# Designing a nanobody against a putative phage transcriptional regulator

The surface this nanobody covers is mostly helical. It combines a hydrophobic patch near the end of the target chain, a lysine and an arginine available for salt bridges, and a neighboring site formed by two helices and a short loop. The target is a putative transcriptional regulator from unclassified Caudoviricetes, and the sequence may be just one domain of it.

Target sequence: MKKMQRGERAEMLIDGAIRVIAKNGWDNLTRELVATECGVATGTVSFAFGTMEKLRDALITHAIERHTESDTMLHIIGKGLASGNEIARNAPADVKQAALNQLM

Starting nanobody: QVQLQESGGGLVQAGGSLRLSCAASGSTFTFEVMGWYRQAPGKQRELVAHSFLDLLEQYADSVKGRFTISRDNAKNTVYLQMNSLKPEDTAVYYCNAKNAPTPSRRYDYWGQGTQVTVSS

Structure prediction before any mutation:
């Protein structure tokens, strides 16, 4: 079994977090749910991101880059906007509009 | 149970102004989108304006420059300031609120409506 690089670990955890959000919604995201979804210890999630704020920032950044890929990406951006997240607030206007349109 | 209550409708002369209010009750959360739709007799309900929190506002072309939407998120209340009213603005105005707890679950809530009548 190949050891996972630090960047590969973070990407796997982001993908798992997106699956958690798709099922449970942004407001119910926890380290524990991400760890369970990814088959890792909760400490692995903490080591990769530190705080839930940093994990949320990473997810919002990821979603902005991929905003056309799914309704989950638009949901993440919209919830970032609603919470006052600065990365979401600074997203391009067309990306923010797409997130708002998904709510309608 | 969420309820939306509109107020502020009435009869006004063309060129006049009205301010509509809509308060949401029975919710422990702030709605992400609140707004106003209207329906004139024999016509389909149409969007007038909506506001995503304090961030973005959209208006129907027919009301741009004349109507202003605003919100008080602490009170879950949305307002519509209507200036330079025209007879064509005569309609029942409905408050709408939206919430999306997950990517696949979206909820719409509607008020009972308030009549706005603009006389020539």
């Amino acid at each position: 079994m190949k050891k996972m690089q630090r960047g590969e670990r973070a990407e796997m955890l982001i993908d798992g977090a997106i699956r958690v959000i798709a099922k449970n919604g942004w407001d119910n995201l926890t380290r524990e749910l991400v760890a369970t979804e990814c088959g890792v210890a909760t400490g692995t999630v903490s080591f990769a991101f530190g705080t839930m704020e940093k994990l949320r920032d990473a997810l919002i950044t990821h979603a902005i880059e991929r905003h056309t890929e799914s309704d989950t990406m638009l949901h993440i951006i919209g919830k970032g906007l609603a919470s006052g997240n600065e990365i979401a607030r600074n997203a391009p206007a067309d990306v923010k509009q797409a997130a708002l349109n998904q709510l309608m | 149970q969420v309820q939306l209550q509109e107020s502020g409708g009435g009869l006004v002369q063309a060129g006049g102004s009205l301010r509509l209010s809509c308060a949401a009750s029975g919710s422990t959360f702030t709605f992400e989108v609140m707004g106003w739709y209207r329906q004139a007799p024999g016509k389909q309900r149409e969007l007038v304006a909506h506001s995503f929190l304090d961030l973005l506002e959209q208006y129907a072309d027919s009301v741009k420059g004349r109507f202003t939407i605003s919100r008080d998120n602490a009170k879950n209340t949305v307002y519509l300031q209507m200036n330079s009213l025209k007879p064509e603005d005569t309609a029942v105005y409905y408050c709408n609120a939206k919430n999306a707890p997950t990517p696949s679950r979206r909820y719409d809530y509607w008020g009972q409506g308030t009549q706005v009548t603009v006389s020539s």

All structures and effects here come from computational prediction, and binding has not been measured. Residues are numbered sequentially along each chain, not by an antibody scheme. Target residues are labelled as such, and all others belong to the nanobody.

At the start, the nanobody's CDR2 loop covers target Leu81, Ala82, Leu100 and Leu103. Glu32 in CDR1 forms a salt bridge with target Lys79, and Asp54 in CDR2 forms another with target Arg89. CDR3 reaches target Ala22, Thr72 and His75 through Pro103. Each variant is made from, and compared with, the baseline, meaning the best design so far.

Variant 1. What does Lys98Arg do in CDR3? Prediction: the effect is neutral, and the baseline stands. Lysine rests against target Met104, whereas arginine hydrogen-bonds to that residue's backbone. Elsewhere, Leu55 loses contact with target Arg89. Both side chains are long and positively charged, and they appear to serve about equally well here.

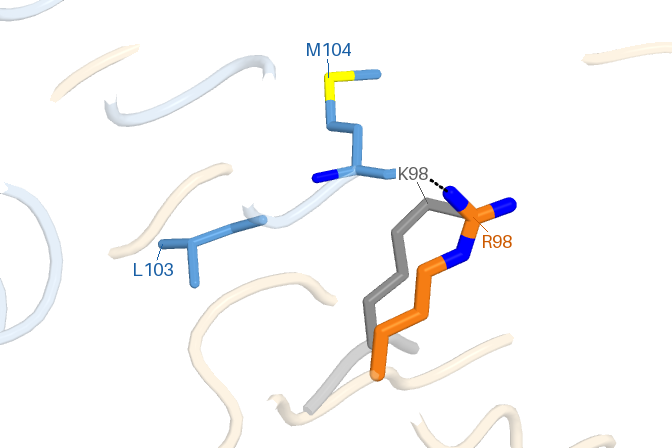
Lys98Arg near target Leu103 and Met104, with the old side chain in gray, the new one in orange and target residues in blue. Here and below, any dashes link polar atoms that lie close in one sampled model; the text follows the consensus of the predictions, so the two can differ.

Variant 2. How does Val33Leu in CDR1 fare? Prediction: the effect is positive, and this becomes the baseline. Valine only grazes target Leu103, but leucine, one carbon longer, lies against both target Leu100 and Leu103. Leu53 also gains contact with target Leu81, while Pro103 loses its backbone hydrogen bond to target Gln102. Better filling of the hydrophobic patch probably outweighs that loss.

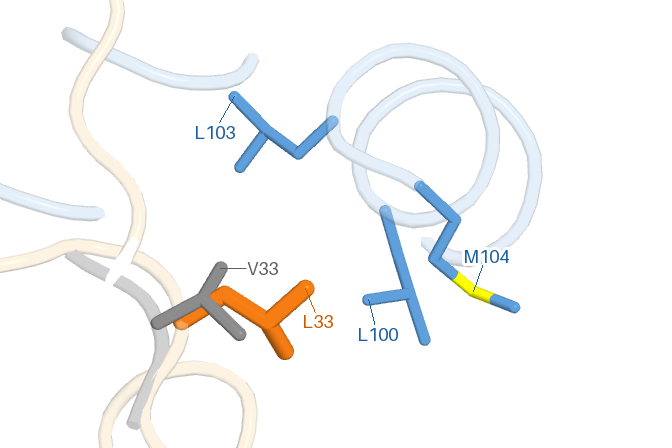
Val33Leu beside target Leu100, Leu103 and Met104.

Variant 3. What follows from Pro103Glu in CDR3? Prediction: a strongly negative effect, so the swap is dropped. Proline nestles among target Ile21, Ala22, Asp71, Thr72 and His75. With glutamate, the nanobody has no reliably predicted position on the target, so no new contacts can be described. Losing the ring may loosen the loop, and a negative charge near target Asp71 may add repulsion.

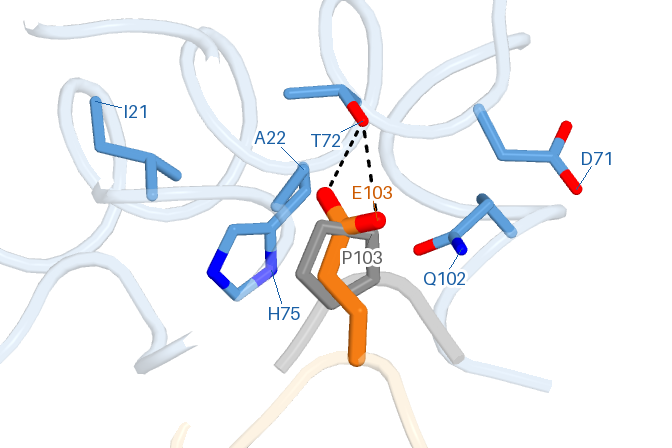
Pro103Glu with target Ile21, Ala22, Asp71, Thr72 and His75.

Variant 4. How does the design respond to Phe52Asn in CDR2? Prediction: the effect is negative, and Phe52 stays. The phenyl ring contacts target Leu81, Ala99, Leu100 and Leu103, while asparagine makes only faint contact with target Leu81 and Leu100. A small polar amide likely leaves this nonpolar surface poorly covered.

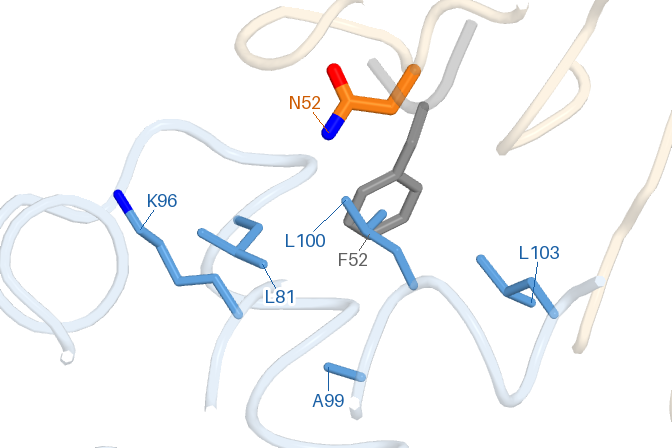
Phe52Asn among target Leu81, Ala99, Leu100 and Leu103.

Variant 5. What about Thr102Ser in CDR3? Prediction: there is no clear effect, and threonine remains. It sits against target Gly25 in the short loop, whereas serine just brushes target Asn24, Gly25 and His75. The methyl group that distinguishes threonine from serine seems to contribute little.

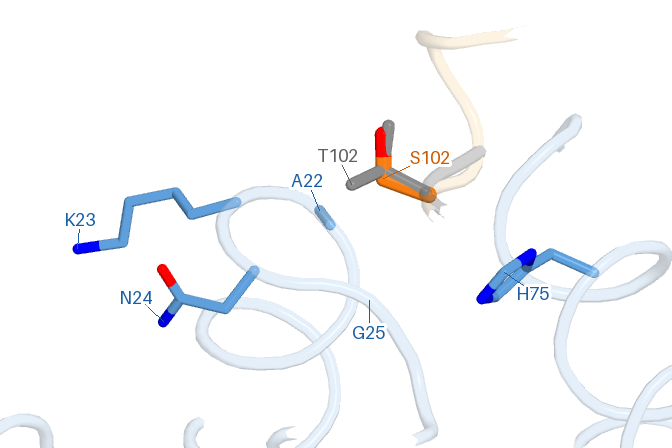
Thr102Ser near target Asn24, Gly25 and His75.

Variant 6. What happens with Leu33Ile? Prediction: this swap has a negative effect and is not kept. Isoleucine trades leucine's contacts with target Leu100 and Leu103 for one with target Met104. Pro103 regains its hydrogen bond to target Gln102 and Arg106 meets target Leu103, but these do not compensate. The two isomers are equal in size, so shape is the likely cause: isoleucine, like valine, branches right next to the backbone.

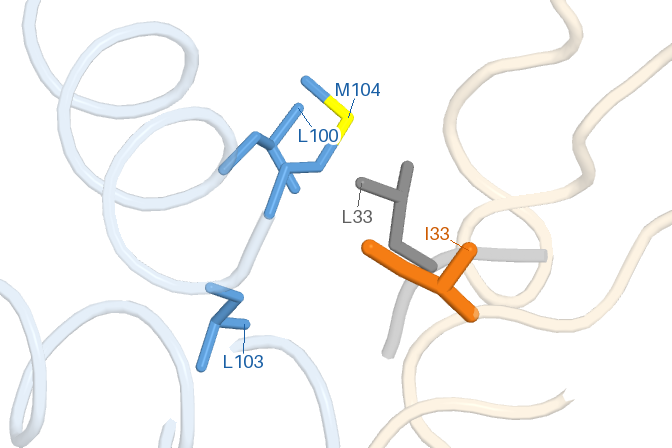
Leu33Ile facing target Leu100, Leu103 and Met104.

Variant 7. How does Phe52Ile compare with the baseline? Prediction: the effect is neutral, so phenylalanine is retained. Isoleucine keeps the ring's contact with target Leu103 and adds target Met104, but leaves target Leu81, Ala99 and Leu100. Its neighbors adjust. Leu53 moves from target Leu81 to target Leu100 and Leu103, Leu33 shifts from target Leu103 to Met104, and His50 loses target Met104. Taken with the asparagine result, this suggests that position 52 needs hydrophobic bulk more than it needs a ring.

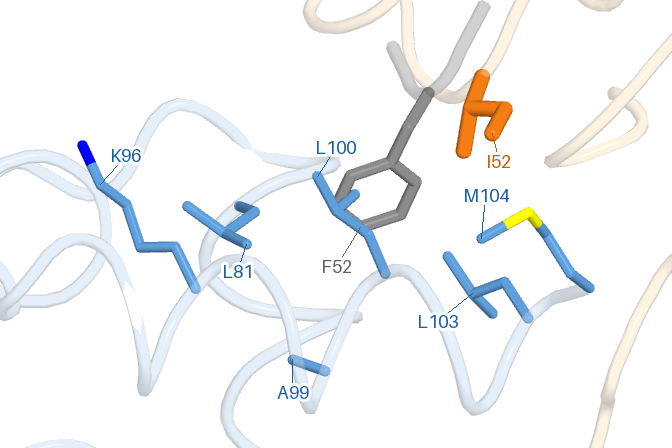
Phe52Ile with target Leu81, Ala99, Leu100, Leu103 and Met104.

Variant 8. What comes of Phe52Tyr + Asn99Asp, in CDR2 and CDR3? Prediction: together they have a positive effect, and both enter the baseline. Tyrosine covers the same four target residues as phenylalanine. Asn99 had only glancing contact with target Lys79, whereas the negatively charged aspartate forms a salt bridge with it. Glu32 also gains contact with target Gly78. The salt bridge is a plausible source of the gain, but this variant alone cannot separate the two swaps.

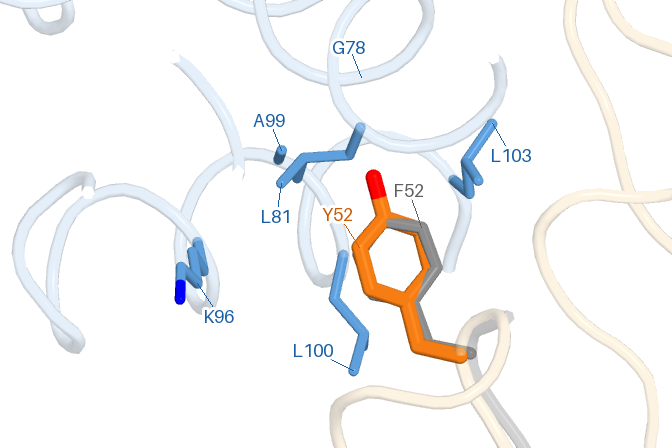
Phe52Tyr surrounded by target Gly78, Leu81, Ala99, Leu100 and Leu103.

Variant 9. What does Leu56Ile do in CDR2? Prediction: the effect is positive, and Ile56 is carried forward. Leucine touches target Lys96, Gln97 and Leu100, and isoleucine keeps only target Lys96 and Leu100. In CDR3, Lys98 gains contact with target Leu103. These contacts do not readily explain the improvement, though isoleucine's shape may seat the loop better.

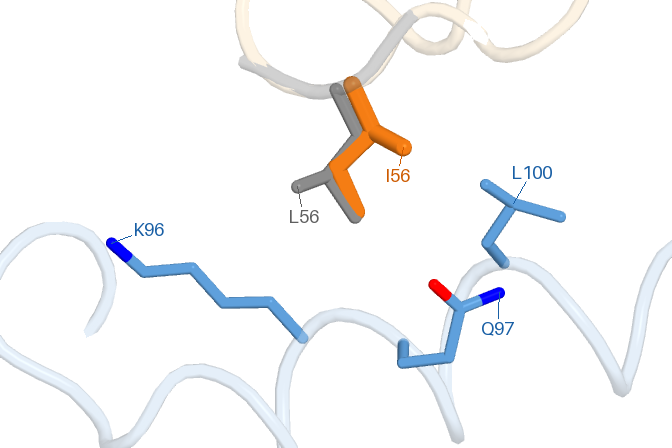
Leu56Ile alongside target Lys96, Gln97 and Leu100.

Variant 10. What if Leu33Val restores the starting residue? Prediction: the effect is strongly negative, and leucine stays. Valine touches target Leu103 but falls short of target Leu100. Glu32 also loses target Gly78, Ile56 loses target Lys96, and the hydrogen bond from Gln58 to target Gln97 disappears. Leucine's reach seems to support the fit of CDR2 as well as CDR1.

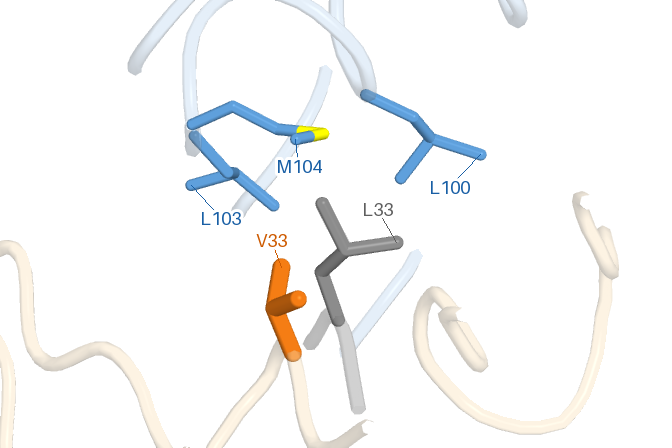
Leu33Val next to target Leu100, Leu103 and Met104.

Variant 11. How does Tyr52Phe fare on its own? Prediction: no appreciable effect, so the baseline keeps tyrosine. Either ring contacts target Leu81, Ala99, Leu100 and Leu103, and the hydroxyl appears dispensable. This points to Asn99Asp as the useful swap in variant 8, although position 56 has changed since then.

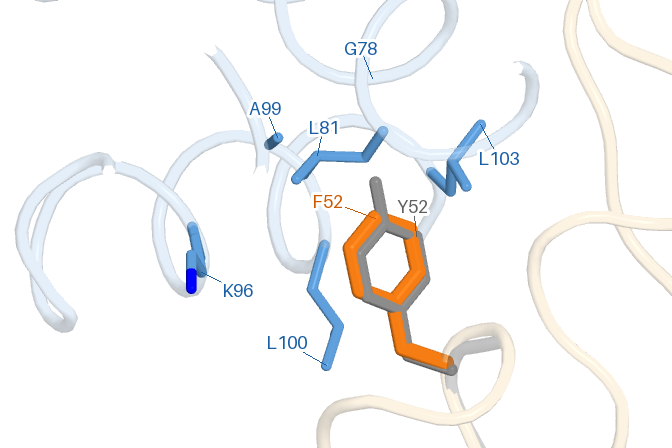
Tyr52Phe amid target Leu81, Ala99, Leu100 and Leu103.

Variant 12. What does Leu33Ile do in the present baseline? Prediction: a large negative effect leaves Leu33 in place. This time isoleucine keeps target Leu100 and Leu103 and adds target Met104, and Pro103 recovers its hydrogen bond to target Gln102. However, Glu32 loses target Gly78, Tyr52 loses target Ala99, and Gln58 no longer bonds to target Gln97. Branching near the backbone may displace the surrounding loops, so a side chain can touch more of the target while the whole design does worse.

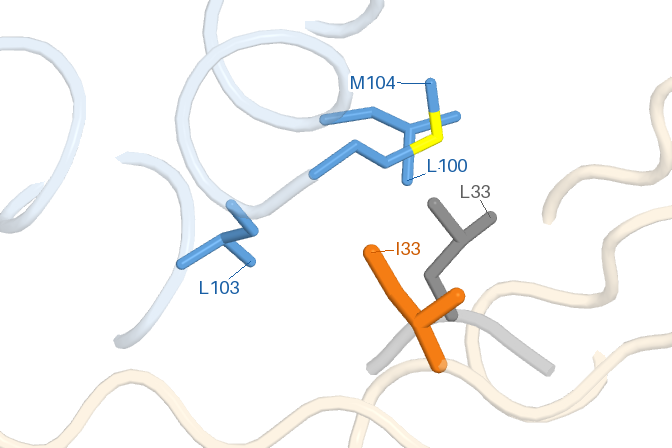
Leu33Ile against target Leu100, Leu103 and Met104.

Variant 13. What is the result of Thr102Asn? Prediction: the effect is neutral, and the baseline is unchanged. In place of threonine's contact with target Gly25, asparagine skims target Ile21, Lys23, Asn24, Gly25 and His75. As with serine, the result suggests a peripheral position that accepts several small polar side chains.

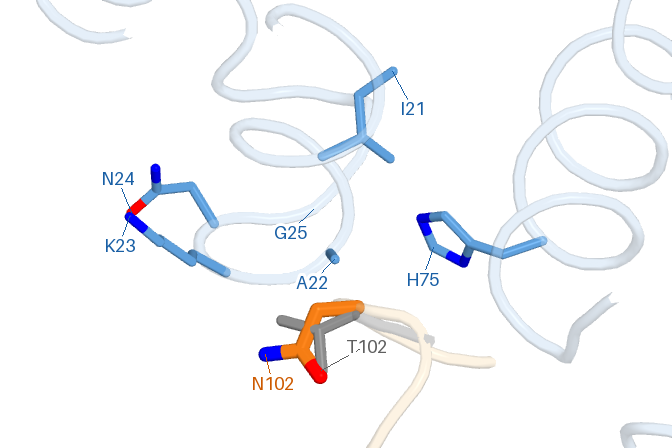
Thr102Asn near target Ile21, Lys23, Asn24, Gly25 and His75.

Variant 14. How does Ile56Glu + Lys98His perform? Prediction: the pair's effect is strongly negative, and neither swap is kept. Glutamate gives up target Leu100 and hardly reaches target Lys96, forming no salt bridge despite the opposite charge. Histidine keeps target Met104 but loses target Leu103. Leu33 also loses target Leu100, Glu32 exchanges target Gly78 for closer contact with target Lys79, and Tyr52 shifts from target Ala99 to Ala82. Pro103 again bonds to target Gln102. Poorer coverage of the target leucines is a likely cause, but the blame cannot be assigned to either swap.

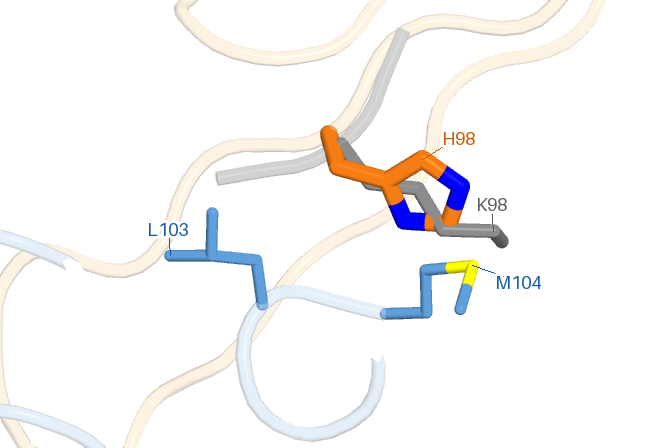
Lys98His beside target Leu103 and Met104.

Variant 15. What does Leu53Met bring to CDR2? Prediction: its effect is negative, so leucine remains. Leucine contacts target Leu81 and Ala82, and methionine only target Ala82. Asp54 loses its salt bridge to target Arg89, and Glu32 shifts from target Gly78 toward Lys79. Tyr52 leaves target Ala99 and hydrogen-bonds to the backbone of target Gly78. The flexible, unbranched methionine may hold this loop less well, even though it too is hydrophobic.

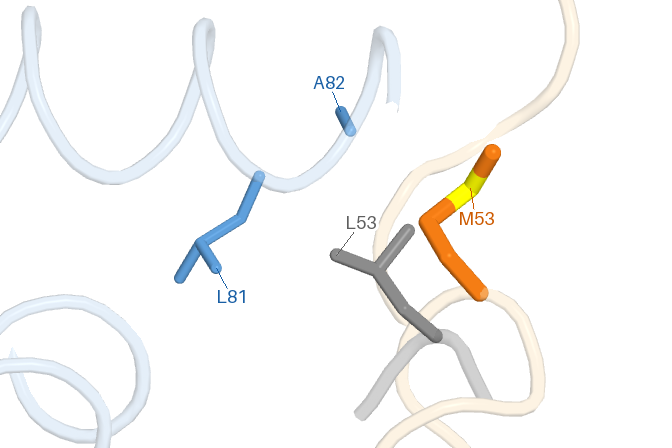
Leu53Met facing target Leu81 and Ala82.

Variant 16. And Leu55Asn, in the same loop? Prediction: the effect is negative and large, and the swap is discarded. Leucine leans on target Leu81, whereas asparagine makes no consistent contact with the target. Leu53 also loses target Leu81, Tyr52 loses target Ala99, and Glu32 again shifts from target Gly78 toward Lys79. The two residues are similar in size, which suggests that the nonpolar character of Leu55 helps anchor CDR2.

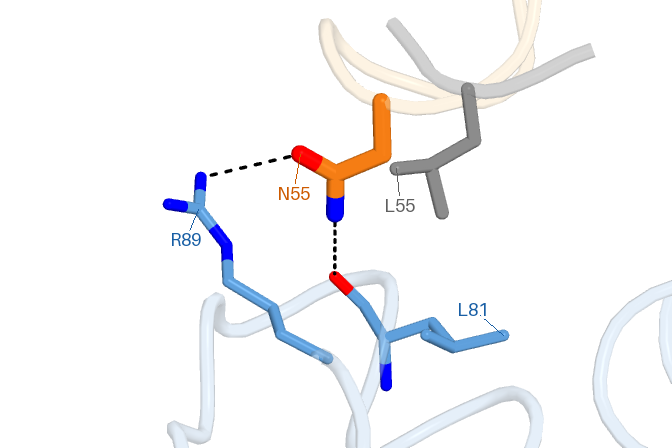
Leu55Asn with target Leu81 and Arg89.

Variant 17. What happens with Tyr52Ile + Pro103Leu? Prediction: a strongly negative effect, and the baseline stands. Before the swaps, Tyr52 covers the hydrophobic patch and Pro103 sits in its site beside target His75. Afterwards, the complex cannot be modelled with confidence. Isoleucine was tolerated at position 52 in an earlier baseline, while glutamate at 103 also left the complex uncertain. Loss of proline is therefore the likelier cause, though this pair does not isolate it.

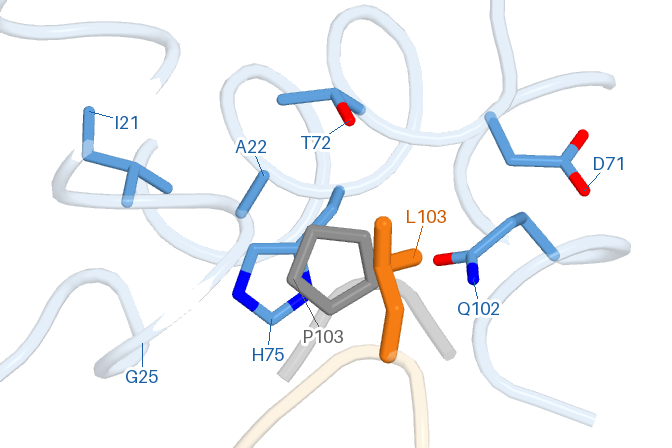
Pro103Leu with target Ile21, Ala22, Asp71, Thr72 and His75.

The best design overall is variant 9, which carries Val33Leu + Phe52Tyr + Leu56Ile + Asn99Asp. Its predicted effect relative to the start is strongly positive, and its interface is modelled with confidence.

Final nanobody: QVQLQESGGGLVQAGGSLRLSCAASGSTFTFELMGWYRQAPGKQRELVAHSYLDLIEQYADSVKGRFTISRDNAKNTVYLQMNSLKPEDTAVYYCNAKDAPTPSRRYDYWGQGTQVTVSS

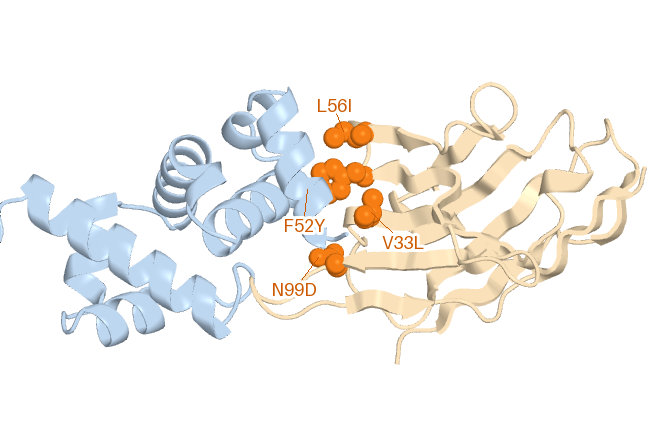
The final complex, with the target in pale blue, the nanobody in pale orange and the side chains that differ from the start as orange spheres.

What does this target want from a binder? The predictions favor well-fitted hydrophobic side chains over target Leu81, Leu100 and Leu103. That means leucine at positions 33, 53 and 55, isoleucine at 56, and a bulky hydrophobic residue at 52, where tyrosine and phenylalanine do about equally well. They also favor proline at 103, in the site between target Ala22 and His75.

Around this core, the favored design pairs acidic side chains with the target's basic ones: Glu32 and Asp99 with target Lys79, and Asp54 with target Arg89. Of these, only position 99 was varied. There is some freedom at 98, which takes lysine or arginine, and at 102, which takes threonine, serine or asparagine.

The predictions argue against valine or isoleucine at 33, methionine at 53, asparagine at 52 or 55, the combination of Glu56 with His98, and replacing Pro103. They also warn against valuing a single contact too highly: the hydrogen bond from Pro103 to target Gln102 appears in several poorer variants and is absent from the best.